Student: The target is a DUF47 domain-containing protein from Candidatus Cloacimonadota.

Target sequence: MALLMKTTKFVESQIDTFLDVVSDSGTLFLLGVEDYLQGRIDQFEERLEQIRENEKKADDLRVAVERYLYERTLIPENRGDVLAILENTDEVVDNIKDTLMQFSIEMPEIPAELNDLWVQTTRASTAAVEQLIFAVRSFFCDLSAVNNYIHKVYFFEREADQIGEKLRRQIFGLDIDLARKSHLRWFAIHIEQISDYAQAVCDRLAIYTIKRQL

Starting minibinder: NIDSIAELIREARAQNDSFFAFPLEELEDFLDRVERRLERGGSDEAIRKILRLIEQLVRLLRSILPRRERRR

Structure prediction before any mutation:
């Protein structure tokens, strides 16, 4: 975290830990969806609990960085960019937790024949999150590399969209009533949407990267 | 060039959505800073750099805004 050369070891450490927590949450989400699809409900609930803990830890780390930057008045021009990136990246964890929490509450009945598509959609969405984490690290460490990772996020967002569409088409091709189709659609859309949140952070990163050259 | 950015900001404002909030304040700040620098003038080299950044931002926004519109 050598951007502007005024960032302290404390801020660098907190941001590194925050990004590790977000990355871990993506891994836990994929494992949780897989556990749910396989009927491993105890393991699924354990993943959800770990994600809840990660959501709190990520929020605490973001708040600690925010407090530190305001108290020290370090990098005042770029402080807003840093905080906005952390806040928008934190929302990815929130959406991961909310989606998995609704699996726990609503207990959707998922036909086993669709399990592979559910996993593929989830894997594409979490791959977008992983590339987002690389993009954010690059923004703080090596601005020249940011666009490469942004383009990888866009790639996996397109993959999640394409696979998610296939999943939704197969849901609506099932011989089940509309209420059940609509219920399954909600989860398919929200899994896919995680990649949309990653893309939105990347759109912001791209704008900040241009702004930094002014 | 600057008119193009102002038009794109107006389009982004019309698309504003709470889930995918666009950084309008940052774009308006960029435009304001660009206008101030151009009013002051400077070396031909400095002015050309600013114009290149304007073009980069216009291209980026033209890439982003249609994608967001399709999501609505």
């Amino acid at each position: 975290m050598a951007l502007l050369m005024k960032t302290t070891k404390f801020v660098e450490s907190q941001i590194d830990t925050f990004l590790d927590v977000v990355s871990d949450s993506g891994t836990l989400f994929l494992l949780g969806v897989e556990d749910y699809l396989q009927g491993r409900i105890d393991q699924f609930e354990e993943r959800l609990e770990q994600i809840r803990e990660n959501e709190k830890k990520a929020d605490d780390l973001r708040v600690a960085v925010e407090r530190y930057l305001y108290e020290r008045t370090l990098i005042p021009e770029n402080r807003g960019d840093v905080l906005a990136i952390l806040e928008n990246t934190d929302e990815v964890v929130d959406n991961i937790k909310d989606t998995l929490m609704q699996f726990s509450i609503e207990m959707p009945e998922i036909p086993a024949e669709l399990n592979d598509l559910w996993v593929q959609t989830t894997r594409a969405s979490t791959a977008a999150v992983e590339q987002l984490i690389f993009a954010v690290r690059s923004f703080f460490c090596d601005l020249s590399a940011v666009n490469n990772y942004i383009h990888k996020v866009y790639f996996f967002e397109r993959e999640a969209d394409q696979i998610g569409e296939k999943l939704r088409r197969q849901i609506f091709g099932l011989d089940i009533d509309l209420a059940r189709k609509s219920h399954l659609r909600w989860f398919a859309i929200h899994i896919e949407q995680i990649s949309d949140y990653a893309q939105a952070v990347c759109d912001r990163l791209a704008i900040y990267t241009i702004k930094r050259q002014l | 060039n600057i008119d193009s950015i102002a038009e794109l900001i107006r389009e982004a404002r019309a698309q504003n959505d709470s889930f995918f909030a666009f950084p309008l304040e940052e774009l308006e700040d960029f435009l304001d800073r660009v206008e101030r620098r151009l009013e002051r003038g400077g070396s031909d080299e400095a002015i050309r750099k600013i114009l290149r950044l304007i073009e980069q931002l216009v291209r980026l926004l033209r890439s982003i805004l249609p994608r967001r519109e399709r999501r609505r």

Tutor: Every structure and binding effect here is a computational prediction, not a laboratory measurement.

Student: Any binding penalty from Glu26Asn/Leu53Val/Ile64Val?

Tutor: Yes, a large predicted penalty. In the template, our best design so far, Glu26 on helix 2 forms a salt bridge with the target's Lys211. On helix 3, Leu53 rests against target Gln213 and Leu214, and Ile64 against Asp203. Removing a charge while shortening two hydrophobic side chains may loosen both helices, but the mutant has no reliable placement to inspect.

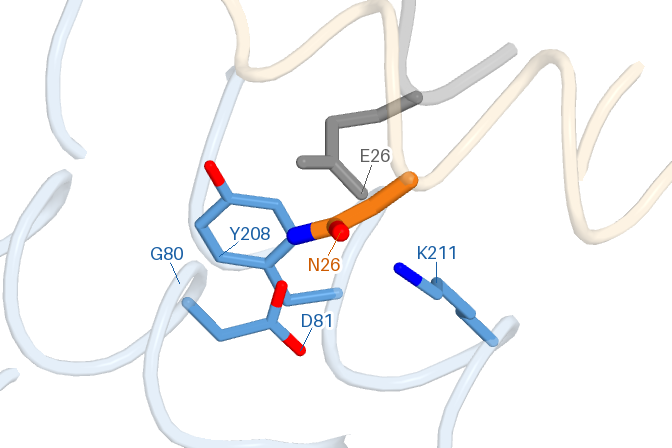
Glu26Asn near target Asp81, Tyr208 and Lys211, with the old side chain gray, the new one orange and target residues blue. These views use one predicted model apiece and draw its polar contacts as dashes; the text counts only contacts that most of the models share.

Student: If the template acquires Phe20Leu/Glu26Asn, which way does binding move?

Tutor: Sharply downward, the prediction says. The binder's Phe20 normally covers target Asp196, Tyr197 and Ala200. Leucine offers less surface, and Asn26 cannot make a salt bridge. With no convincing complex, neither swap can be singled out.

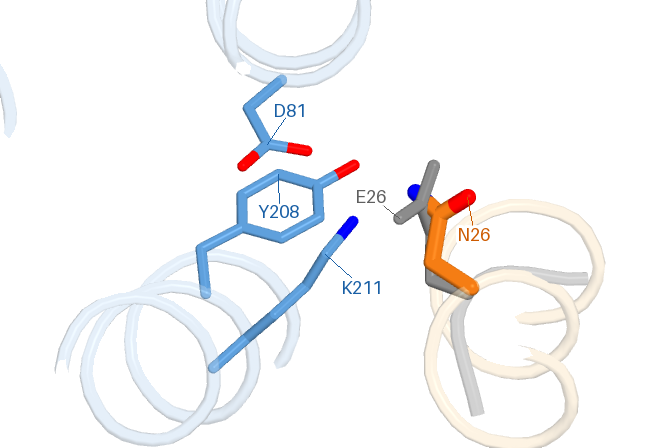
Glu26Asn beside target Asp81, Tyr208 and Lys211.

Student: Is Phe20Leu/Leu57Phe/Ile64Leu likely to hurt the interaction?

Tutor: No, predicted binding stays about the same. Leu20 gives up the phenylalanine's contacts, while Phe57 still meets target Ile210 and Leu64 still meets Asp203. So the ring at 20 seems dispensable in this combination. We keep the template.

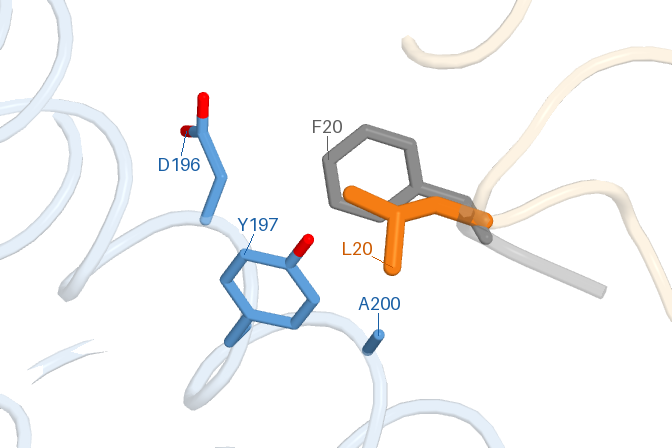
Phe20Leu with target Asp196, Tyr197 and Ala200.

Student: Is there a cost to Leu57Met/Ile64Lys/Arg71Tyr?

Tutor: Yes, a heavy predicted one, and the binder no longer docks convincingly. The template's Arg71 pairs with target Asp196 and hydrogen-bonds to Gln199; tyrosine cannot replace its charge. Lys64 might seem suited to target Asp203, but the binder's Arg67 already pairs with it, so positive charges may crowd.

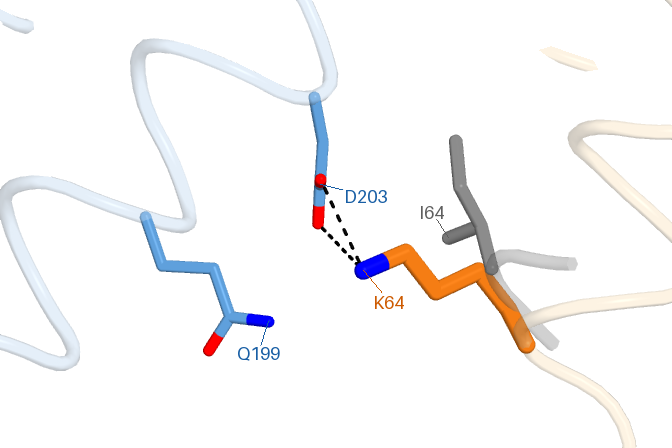
Ile64Lys near target Gln199 and Asp203.

Student: Where would Phe20Arg/Ile50Gln take binding?

Tutor: Downward, by the prediction. Of the ring's former partners, Arg20 touches only target Asp196, without a salt bridge. Gln50 loses isoleucine's faint contact with target Leu214, and the binder's Val34 also lets go of that leucine. Polar replacements probably thin the packing at both sites.

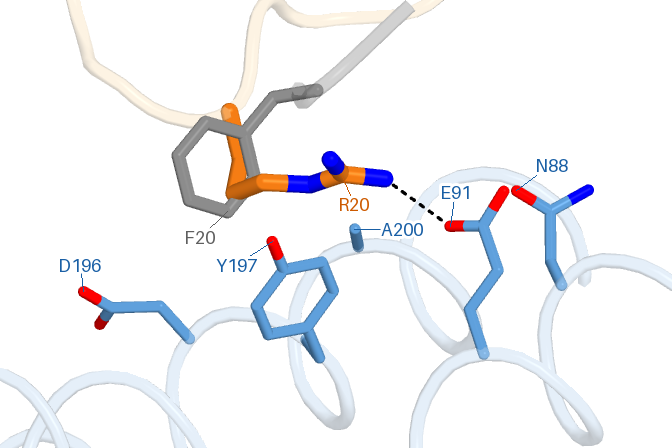
Phe20Arg with target Asp196, Tyr197 and Ala200.

Student: Would Pro23Met/Leu57Met harm the interaction?

Tutor: No, it is predicted to help, and this becomes the template. Leu57 touched only target Ile210, whereas flexible Met57 reaches Ile207 too. Met23 loses proline's contacts with target Arg204 and Ile207, but neighboring Phe22 picks up Arg204 and Tyr208. Better hydrophobic coverage or a more regular helix without proline could explain the gain.

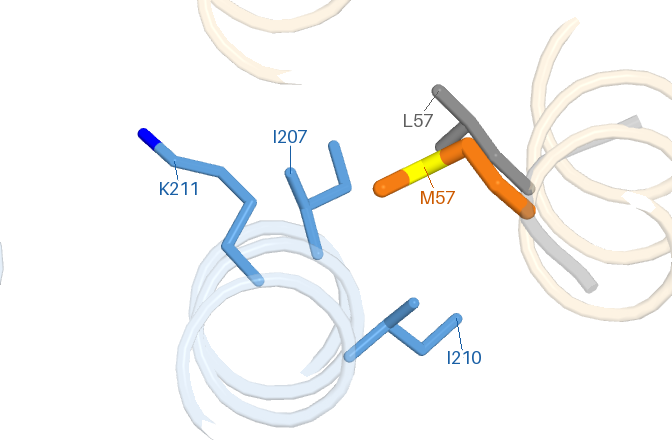
Leu57Met with target Ile207, Ile210 and Lys211.

Student: Any penalty from Gln56Trp/Leu61Phe/Arg71Tyr?

Tutor: Yes, a severe one in the prediction, with no dependable binding position. The binder's Gln56 lies against target Ile210 and Leu61 against Ile207, where big rings may not fit. Arg71 now only grazes target Asp196 and Ala200, so there is no salt bridge for tyrosine to break.

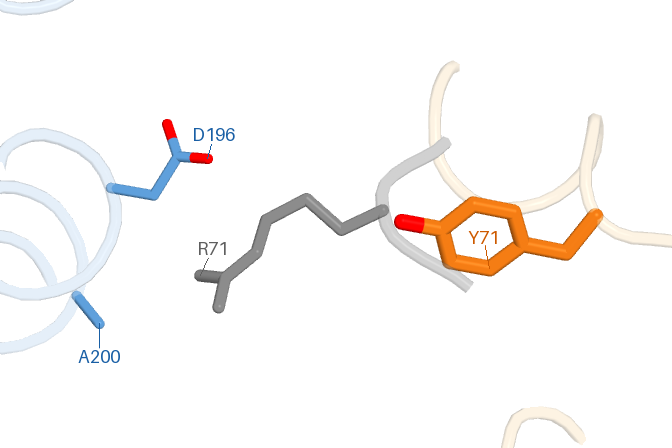
Arg71Tyr near target Asp196 and Ala200.

Student: Suppose the template takes on Arg37Tyr/Gln56Phe. Up or down?

Tutor: Far down, computationally. The binder's Arg37 hydrogen-bonds to the backbone of target Leu214, a reach that rigid tyrosine may not match. Position 56 again brings a ring beside target Ile210. No trustworthy structure emerges to separate those explanations.

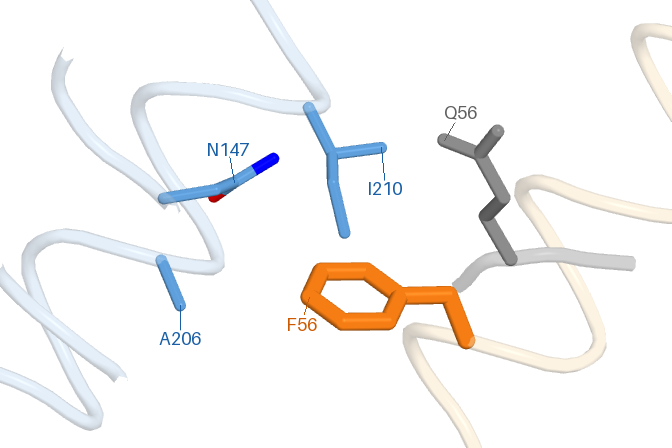
Gln56Phe with target Asn147, Ala206 and Ile210.

Student: Does Glu26Arg/Arg33Tyr weaken the interaction?

Tutor: Yes, greatly, according to the prediction, which cannot settle on a placement. Arg26 would put a positive charge where glutamate paired with target Lys211, and repulsion may outweigh any attraction to nearby Asp81. Tyr33 also changes a side chain that leaned on target Leu214.

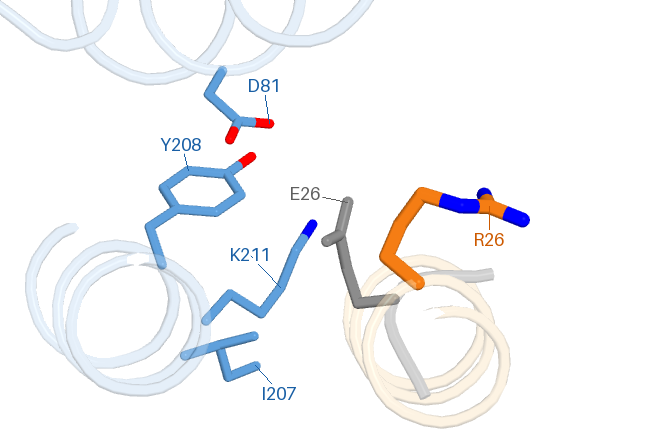
Glu26Arg with target Asp81, Ile207, Tyr208 and Lys211.

Student: Does Phe22Tyr/Glu26Lys carry a penalty?

Tutor: Yes, a large computed one, without a credible complex. The binder's Phe22 nestles against target Arg204, Ile207 and Tyr208, where an added hydroxyl may be awkward. Lys26 again sets a positive charge beside target Lys211.

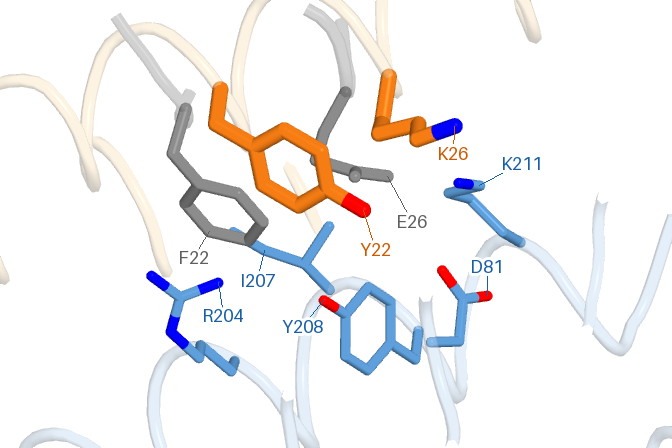
Glu26Lys and Phe22Tyr with target Asp81, Arg204, Ile207, Tyr208 and Lys211.

Student: With Glu26Arg/Arg37Met/Leu53Phe, which direction does binding go?

Tutor: Downward in the prediction, and the binder sits differently. Arg26 leaves target Lys211 for Ile150 and Ala206. Met37 loses the hold on target Leu214, and Phe53 moves from around Ile210 and Leu214 to Asp203, Arg204 and Ile207. These new contacts probably reflect the whole binder shifting rather than a better local fit.

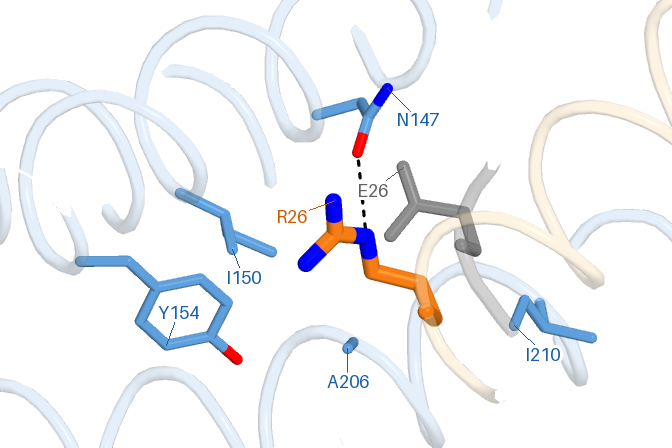
Glu26Arg with target Ile150, Ala206 and Ile210.

Student: Is Phe19Asp/Glu26Asn/Arg71Lys likely to hurt?

Tutor: No, predicted binding improves, making this the template. Arg71 only brushed the target, but Lys71 forms salt bridges with its Glu157 and Asp196. Asn26 keeps a link to target Lys211 through a hydrogen bond, without placing a negative charge near Asp81. Asp19 has no lasting contact, and Phe19 had little. Asn26 also appeared in the first two mutants, so its surroundings seem to matter.

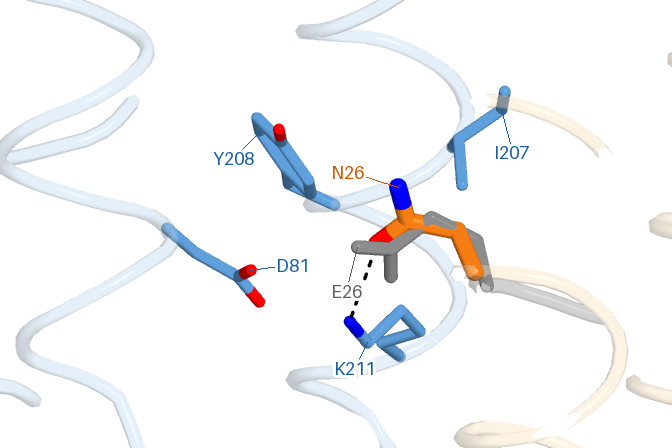
Glu26Asn with target Asp81, Ile207, Tyr208 and Lys211.

Student: Any binding cost from Ser18Glu/Phe30Tyr/Arg48Asp?

Tutor: None; it's a predicted bonus, and the template takes all three. Tyr30 keeps phenylalanine's contacts with target Lys211 and Leu214 and trades Ile210 for Glu77, a polar neighbor that may suit its hydroxyl. Positions 18 and 48 make no stable target contact before or after, though they could act through overall charge. The binder's Asp19 now pairs with target Arg204 and Met23 packs against it, while Asn26 loses its contacts. No single swap can claim the gain.

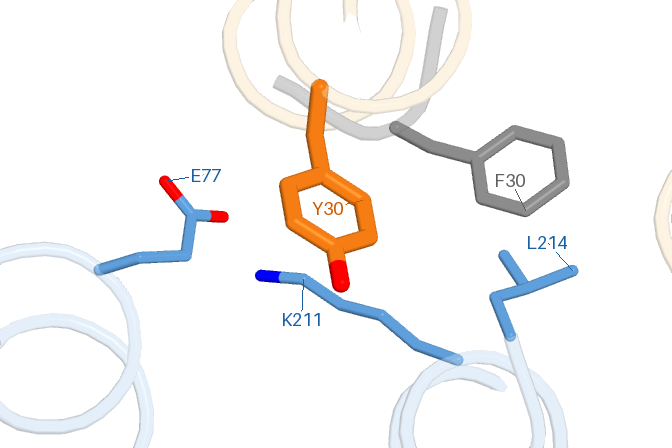
Phe30Tyr with target Glu77, Lys211 and Leu214.

Student: If the template gains Gln56Phe/Ile64Lys/Arg68Lys, how does binding move?

Tutor: Steeply downward in the model, leaving no reliable arrangement. The binder's Ile64 packs against target Asp203 and Ile207, while Arg68 forms a salt bridge with Asp203. Lys68 keeps the charge but changes its geometry, Lys64 puts charge beside a hydrophobic surface, and Phe56 may crowd target Ile210.

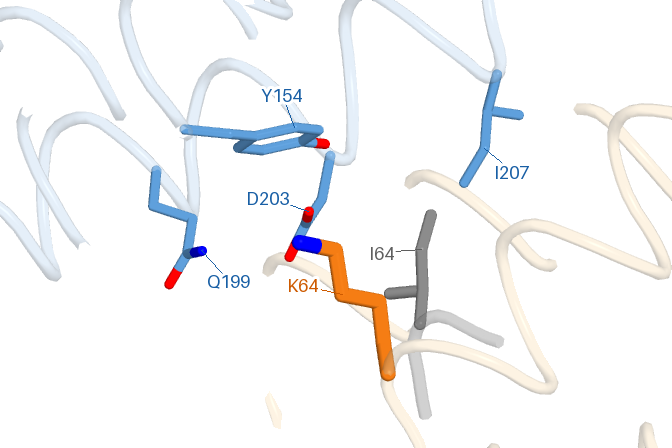
Ile64Lys with target Tyr154, Gln199, Asp203 and Ile207.

Student: Would Arg33Lys/Arg67Val damage the interaction?

Tutor: Yes, the predicted damage is large, and the placement becomes uncertain. The binder's Arg67 hydrogen-bonds to target Gln199 and pairs with Asp203; valine can do neither. Lys33 stays positive but may not reproduce arginine's salt bridge with target Glu77.

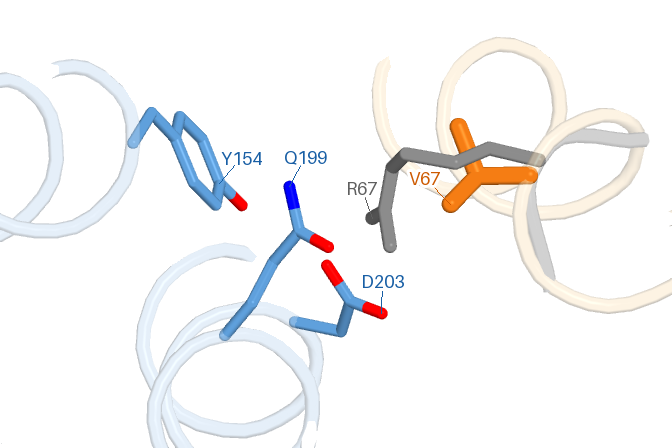
Arg67Val with target Tyr154, Gln199 and Asp203.

Student: Is there a penalty for Asp19Glu/Arg33Glu/Arg67Leu?

Tutor: Yes, a major predicted one, with no well-defined complex. Glu33 would face target Glu77 with like charge, and Leu67 cannot keep arginine's polar bonds. The longer Glu19 may also disturb the pairing with target Arg204. Any of these could contribute.

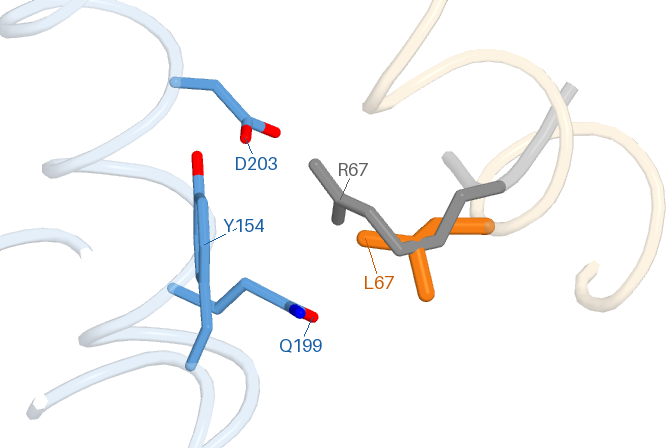
Arg67Leu with target Tyr154, Gln199 and Asp203.

Student: Which design comes out best overall?

Tutor: The one carrying Ser18Glu/Phe19Asp/Pro23Met/Glu26Asn/Phe30Tyr/Arg48Asp/Leu57Met/Arg71Lys. It is predicted to bind far better than the start, with a confidently modelled interface.

Final sequence: NIDSIAELIREARAQNDEDFAFMLENLEDYLDRVERRLERGGSDEAIDKILRLIEQMVRLLRSILPRRERKR

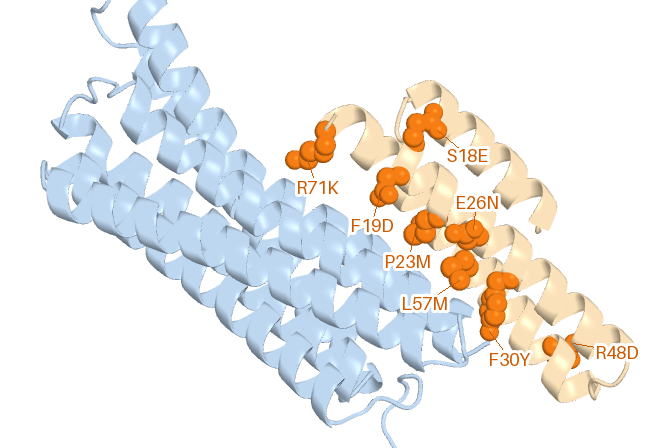
The whole final complex, with the target pale blue, the binder pale orange and side chains that differ from the start as orange spheres.

Student: What does this target want from a binder?

Tutor: The predictions favor hydrophobic cover over the target's Ile207, Ile210 and Leu214. Helix 3 of the binder supplies it through Ile50, Leu53, Met57, Leu60, Leu61 and Ile64, and helix 2 through Phe20, Met23 and Tyr30. Around that patch they favor complementary charges: binder Asp19 with target Arg204, Arg33 with Glu77, Arg67 and Arg68 with Asp203, and Lys71 with Glu157 and Asp196.

They disfavor aromatic rings at binder positions 56 and 71, lysine at 64, positive charge at 26, and replacing Arg33 or Arg67. Every mutant combines swaps, so these are recurring patterns rather than isolated effects.